# Designing a minibinder against a VapC family toxin

How does a small protein grip a surface where greasy and polar groups sit side by side? That is the problem posed by this type II toxin-antitoxin system VapC family toxin from Pseudomonadota. The site mixes alanines and leucines with serines, acidic side chains and exposed backbone. Covering the hydrocarbon is generally favorable, but each polar group cut off from water needs a new partner.

The target sequence: MKLLLDTHLLLWAAESFDRLPSDAKTLMGAPENELYFSVASLWEIAIKCSLGRDDFRVDARVLRRSLLDNGYSELPILSEHAVAIDVLPPIHKDPFDRLLVAQATVEGITLLTVDARVAEYPGPVRRV

The starting binder, 74 residues long: SISEREIDRVVESVLDKLEGEITEAQREEFRGKLREVGLKLKYDKDNPFEATPENVERAVYKKNKELIAEARAQ

Structure prediction before any mutation:
Amino acid sequence: MKLLLDTHLLLWAAESFDRLPSDAKTLMGAPENELYFSVASLWEIAIKCSLGRDDFRVDARVLRRSLLDNGYSELPILSEHAVAIDVLPPIHKDPFDRLLVAQATVEGITLLTVDARVAEYPGPVRRV
Amino acid sequence: SISEREIDRVVESVLDKLEGEITEAQREEFRGKLREVGLKLKYDKDNPFEATPENVERAVYKKNKELIAEARAQ
Repeated sequence: MKLLLDTHLLLWAAESFDRLPSDAKTLMGAPENELYFSVASLWEIAIKCSLGRDDFRVDARVLRRSLLDNGYSELPILSEHAVAIDVLPPIHKDPFDRLLVAQATVEGITLLTVDARVAEYPGPVRRV
Repeated sequence: SISEREIDRVVESVLDKLEGEITEAQREEFRGKLREVGLKLKYDKDNPFEATPENVERAVYKKNKELIAEARAQ
């Protein structure tokens, strides 16, 4: 199955594997599953890293190269993804998470998230 | 982290799933390219990802699918 990882899952996969939930490790460890990362997550990491956030200390360029080398697929942002945000219910206000939900919905890819509020969105969202 | 012997086991496991679908010449070519993927992950000092068996298998599996797709397009 195709799995889009939220931003924190990507960071933990790269730097803190032991912090991944056991359900996430199982899904990500199955080689037949295609793992995706969004350009939106790279952008979020770049912004928050420049702001000095302790939980965002990975260089986004290094992370992108490493994800690709580790067999992850890049999900670009398309205008269809951006406009699909407007149809999401106002469950929460994080623009990066809302874009990930929109991308997952438009592309028919399952979004994996640890955030209970993201998992409340209608669409292909799975809490781990 | 994964050993070179373990990388070779992963590569052979992926190639064994192709038995009867590729020629012996293709198998040898694929083995070299798949092994190179695993070695790159193991020895890339700038890569934050730990070269676990799971990470190596994912990368090898994806490269294998690319190689098969390329071979079938010819």

All structures and binding outcomes here are computer predictions, not measurements. Each variant is built from the best design so far, called the reference, and compared with it. Target residues are labeled as such, and all others belong to the binder.

## The helices facing target N70 and P31

The first mutation, A59L, enlarges a helix 3 alanine that rests against target N70. Computed binding goes down sharply, and the binder can no longer be placed reliably. The gap probably has room for a methyl group but not for leucine.

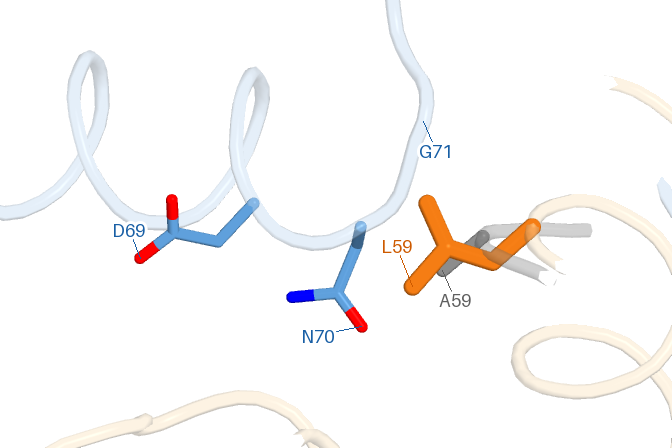
A59L beside target D69, N70 and G71, with the old side chain gray, the new one orange and target residues blue. Here and below, any dashes link polar atoms that lie close in one sampled model; the discussion ignores those that don't recur across predictions.

Next come D44S, E57I and Y61A. Loop residue D44 forms a salt bridge with target R65 while lying near the like-charged target D69. On helix 3, E57 grazes target P31 and Y61 leans on it. Computed binding goes down, leaving the pose uncertain. Losing the salt bridge or the ring could matter, but the effects cannot be separated.

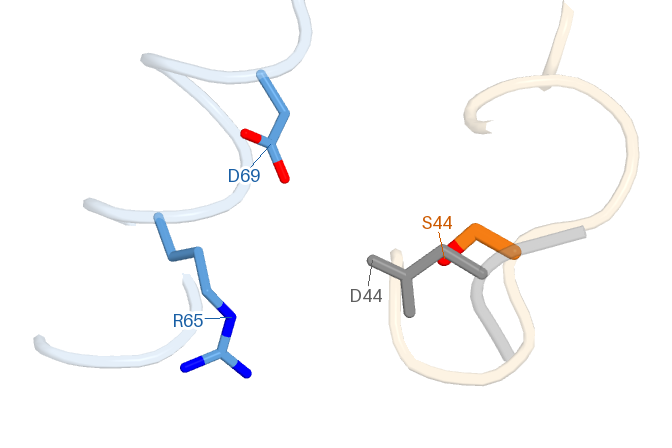
D44S with target R65 and D69.

E57D shortens the glutamate near target P31, while R58M replaces an arginine that hydrogen-bonds to the backbone of target M28 and lies against target L35 and Y72. The result is a large drop in computed binding, with no dependable pose. Methionine cannot donate that hydrogen bond, a plausible cause, though E57D may contribute.

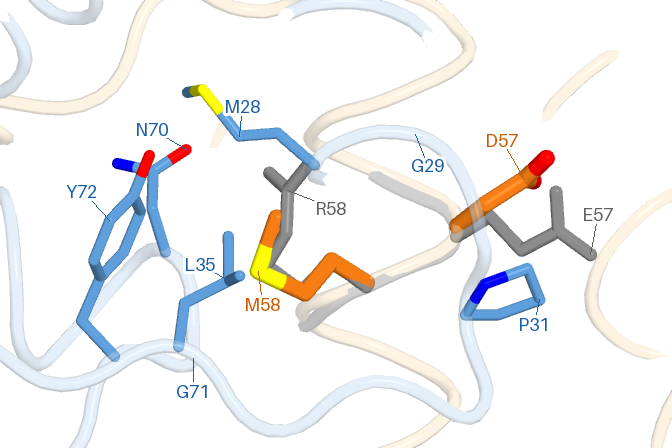
R58M and E57D overlaid on the reference pose, near target M28, P31, L35 and Y72.

Y61I alone exchanges the ring on target P31 for a branched side chain. Computed binding holds about level, and the reference stays. I61 only brushes the proline, while R58 gains contact with target G71, so the ring itself seems dispensable.

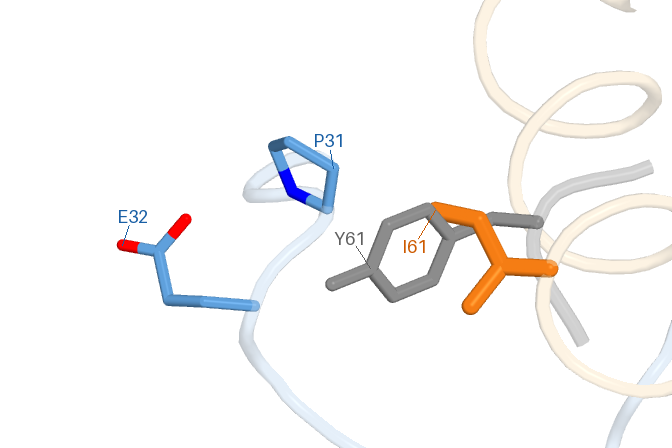
Y61I with target P31 and E32.

Another variant combines R58V, at the arginine reaching target M28, with Y61Q over target P31 and K65E, at a lysine paired with target E34. Computed binding falls steeply, and no clear docking emerges. Valine cannot supply arginine's hydrogen bond, and E65 may repel target E34; either could be costly.

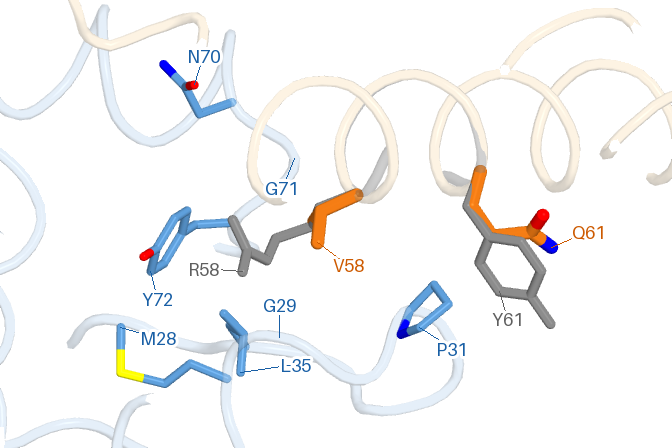
R58V and Y61Q overlaid on the reference pose, near target M28, P31, L35 and Y72.

On helix 2, L41Y replaces a leucine nestled against target D69 and N70. This sends computed binding far down, with the binder's position unresolved. Tyrosine may be too bulky here. The starting design is still the reference.

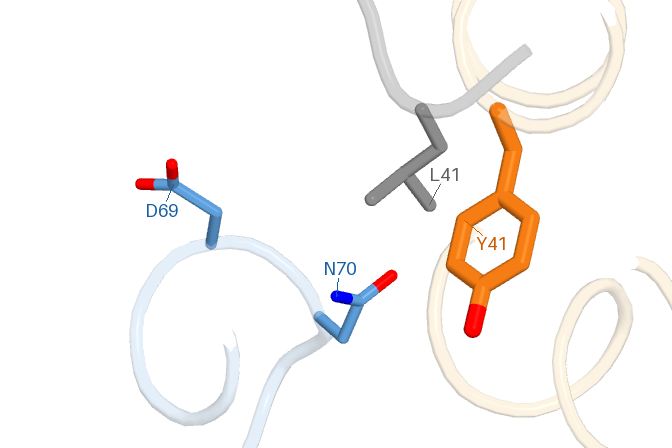
L41Y with target D69 and N70.

## Outlying positions and the face of helix 3

E19S in helix 1 and K63R in helix 3 change residues with no lasting target contact. Computed binding goes up, and both mutations enter the reference. Neither new side chain engages the target steadily, so the contacts do not explain the gain.

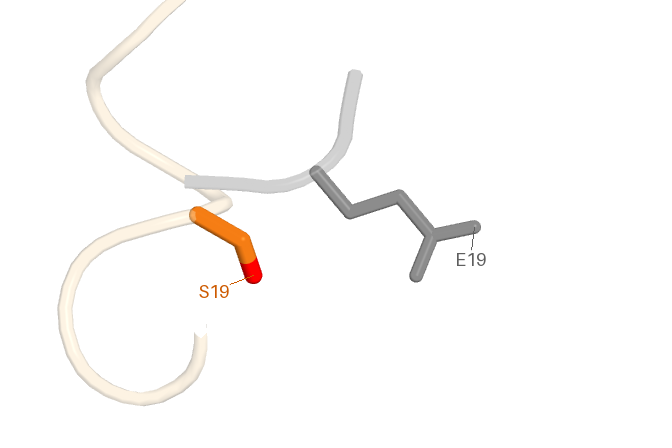
E19S, with no target residue close enough to draw.

In this reference, E57 lies against target P31, and Y61 covers target P31 and E32. E57I and Y61F make both more hydrophobic. Down goes computed binding, by a wide margin and without a reliable pose. The earlier tolerance of Y61I casts suspicion on E57I, but that mutation is never tested alone.

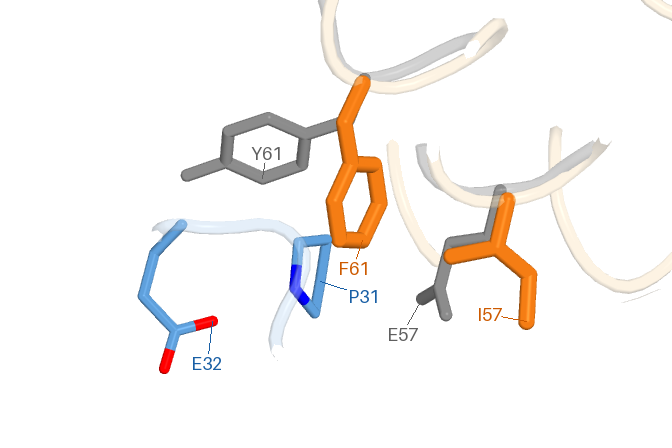
Y61F and E57I overlaid on the reference pose, near target P31 and E32.

Y61K puts a charge over that same patch, and K62H replaces a lysine that rests on target G71 and hydrogen-bonds to target S73. Computed binding drops heavily, and the arrangement becomes uncertain. Histidine may be too short to reach the serine, although Y61K could share the blame.

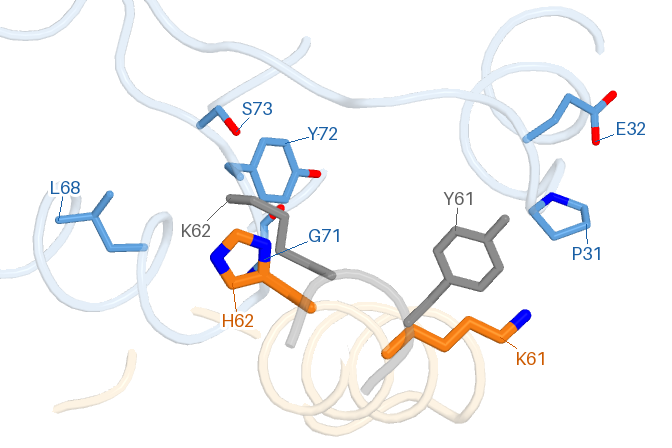
K62H and Y61K with target P31, E32, G71, Y72 and S73.

## The binder's loops and their neighbors

D46N removes the charge from a loop aspartate that only skims target V62 and S66. Computed binding goes down a long way, with no trustworthy placement. Such light contacts do not account for the loss; perhaps the charge helps shape the loop.

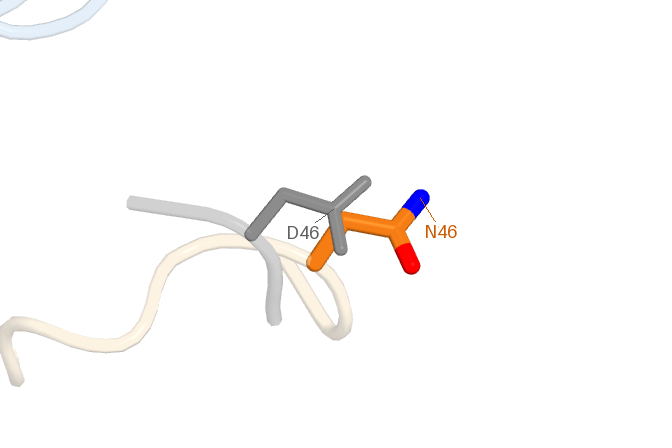
D46N overlaid on the reference pose, with no target residue close enough to draw.

P48I, F49Q and R58M arrive together. P48 touches target E15 and S66, F49 sits among target A13, A14, S66, L67, N70 and Y72, and R58 bonds to the backbone of target M28. A steep fall in computed binding follows, and the pose is unresolved. Glutamine is probably a poor substitute for a ring in that partly greasy hollow, but the other mutations cloud the cause.

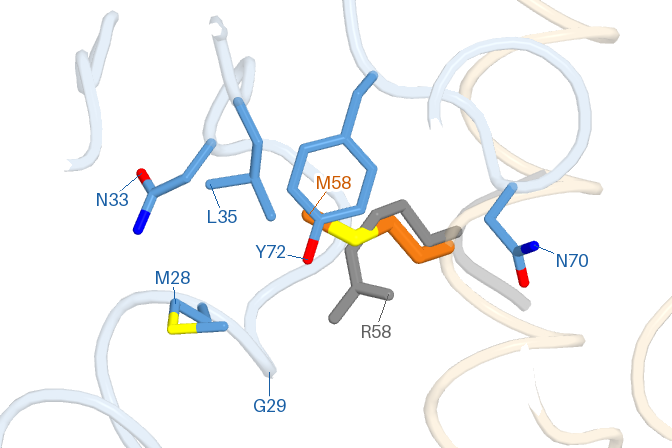
R58M overlaid on the reference pose, near target M28, L35, N70 and Y72.

I22M alters a residue in another loop, without steady target contact. Computed binding is essentially unchanged, and the mutation is not kept. Methionine also stays off the target, which likely explains the indifference.

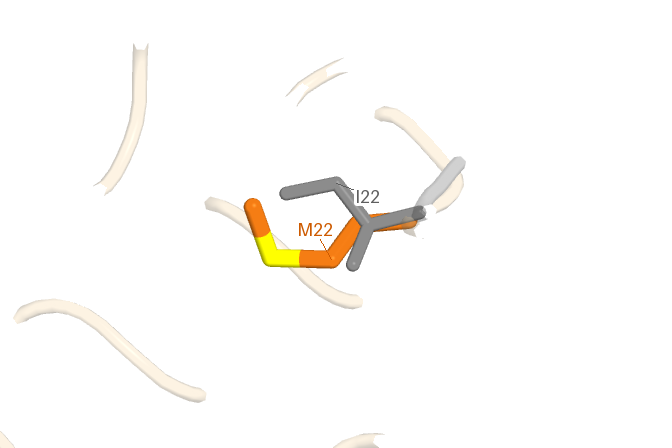
I22M, with no target residue in drawing range.

P48L swaps the proline against target E15 and S66 for leucine. Computed binding goes up, making this the reference. L48 reaches target V62 and L63 while still touching target S66, and the backbones of L48 and D46 now hydrogen-bond to that serine. N47 stops resting against it, and K62 gains a bond to the backbone of target Y72. Leucine plausibly helps twice: its side chain covers hydrophobic surface, and its backbone has the NH that proline lacks.

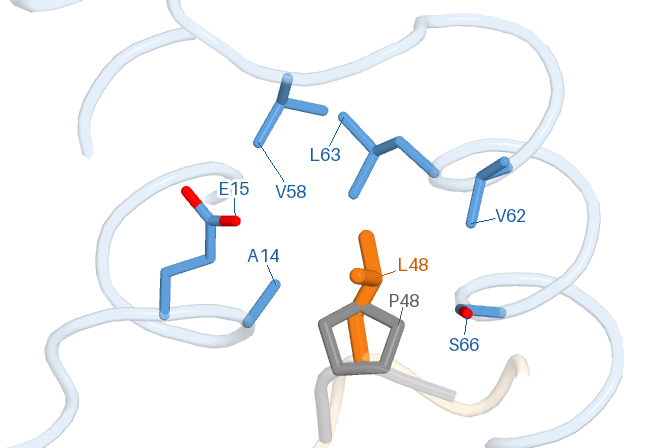
P48L with target A14, E15, V62, L63 and S66.

E24P and E36A remove two helix 2 glutamates, neither in steady contact with the target. Computed binding barely moves, so the reference stands. Both new residues remain out of contact, and a new hydrogen bond from E54 to the backbone of target G29 brings no evident benefit.

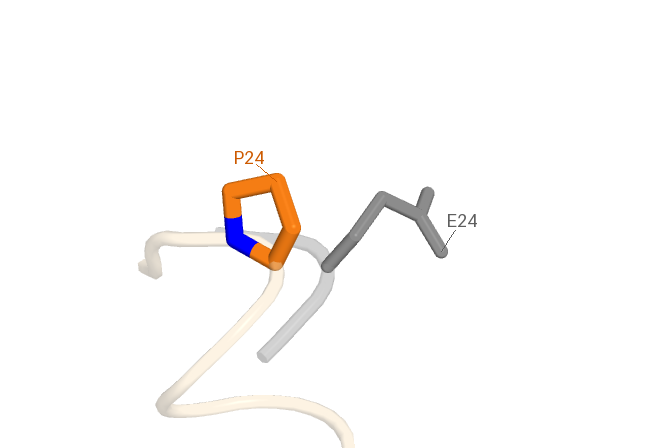
E24P, with no target residue near enough to show.

The next variant carries L48M, R58E and K62R. L48 covers target V62 and L63, R58 spans target M28, L35, G71 and Y72, and K62 bonds to target Y72 and S73. Computed binding plunges, and no reliable complex emerges. Charge reversal at position 58 is a reasonable suspect, since glutamate cannot donate to a backbone carbonyl, but it is not isolated.

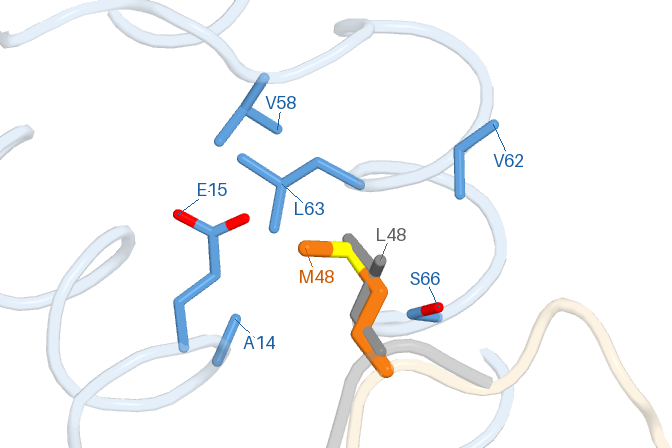
L48M with target A14, V62, L63 and S66.

## Where the loop meets helix 3

N55T changes a residue that grazes target N70, and R58S shortens the arginine bonded to target M28. Computed binding goes down greatly. T55 still grazes target N70, but S58 hardly reaches target M28, and arginine's hydrogen bond and packing are gone. E57 also loses its hold on target P31, while K62 gains a bond to the backbone of target G71. The missing arginine looks like the main cause, though N55T cannot be excluded.

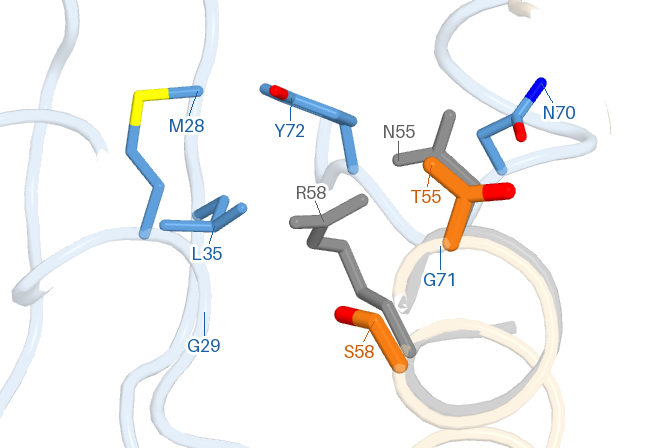
R58S and N55T with target M28, L35, N70, G71 and Y72.

F30Y in helix 2, A51P in the loop and E54V in helix 3 all replace residues lacking steady target contact. Up goes computed binding, and all three join the reference. Only V54 meets the target, lightly brushing its G29, which explains little. Proline might stiffen the loop, but no single mutation can take the credit.

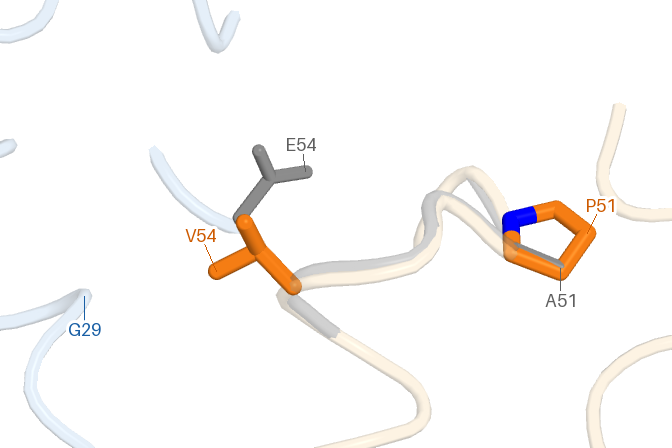
E54V and A51P with target G29.

N55Q, R58Y and K62R revisit the asparagine near target N70, the arginine bonded to target M28, and the lysine bonded to target Y72 and S73. Computed binding ends up far lower, with no settled pose. Tyrosine may not reproduce arginine's flexible reach, or the larger R62 may fit poorly.

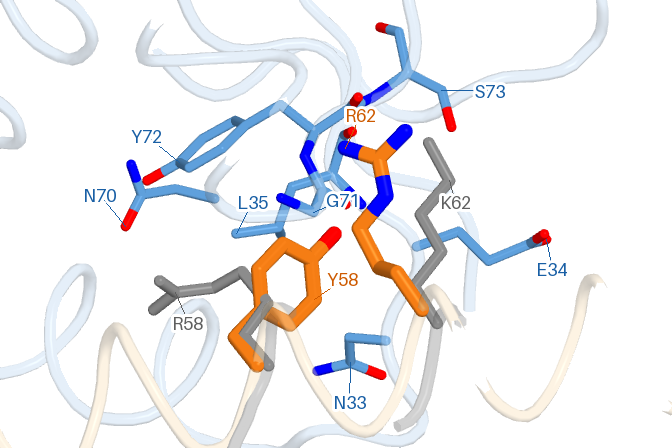
R58Y and K62R overlaid on the reference pose, near target L35, G71, Y72 and S73.

Y30F and L48P restore starting residues, alongside V54Q. Beforehand, Y30 has no steady contact, L48 lies against target A14, V62, L63 and S66, and V54 skims target G29. Computed binding goes down, and the reference is retained. P48 returns to target E15 and S66, and the loop's backbone bonds to that serine disappear. So do L41's contact with target N70 and K62's bond to target Y72. Q54 settles against target G29, N47 regains target S66, and R58 bonds to the backbone of target A30, apparently without making up the difference. Given the earlier result for P48L alone, losing leucine is the likeliest cause.

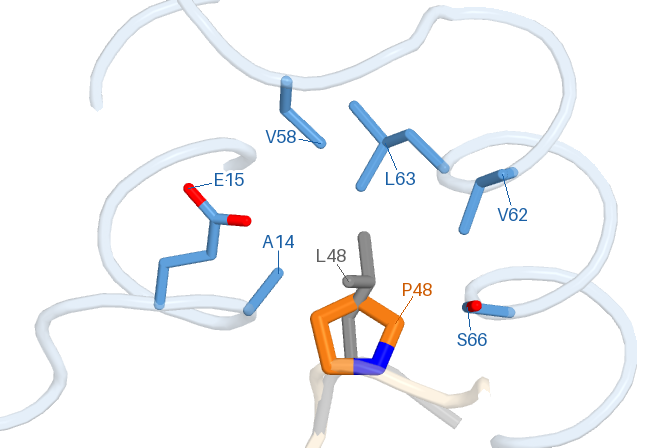
L48P with target A14, E15, V62, L63 and S66.

## The whole interface

The best design carries E19S, F30Y, P48L, A51P, E54V and K63R. Its computed binding is far above that of the start, and its interface is predicted with confidence.

Its sequence: SISEREIDRVVESVLDKLSGEITEAQREEYRGKLREVGLKLKYDKDNLFEPTPVNVERAVYKRNKELIAEARAQ

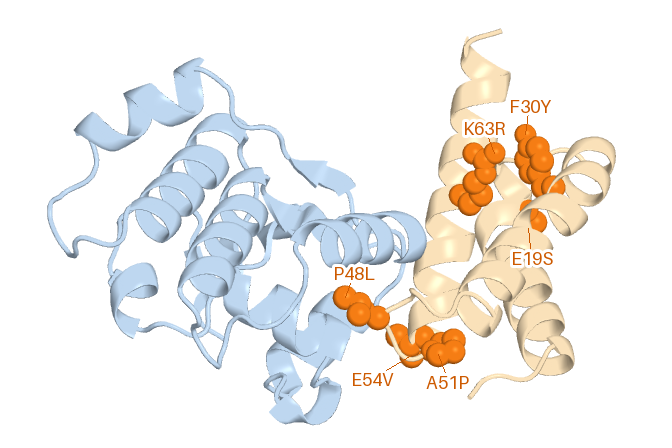
The final complex, with the target pale blue, the binder pale orange and side chains that differ from the start as orange spheres.

The predictions favor a loop that pairs hydrophobic side chains with backbone hydrogen bonds. Leucine at 48 has the clearest support, covering target V62 and L63 while its backbone bonds to target S66. Beside it, aromatic F49 fills the space between target A13, A14, L67 and Y72, and aspartate is preferred to asparagine at 46.

On the helices, they favor long, positively charged hydrogen-bond donors: R58 for the backbone of target M28, and K62 for target Y72 and S73. Every variant replacing either has much lower computed binding, though always with other mutations present. K40 pairs with target D69 but is untested, and position 61 accepts isoleucine as well as tyrosine. Around target N70, the predictions favor keeping leucine at 41 and alanine at 59, and avoiding extra bulk at either.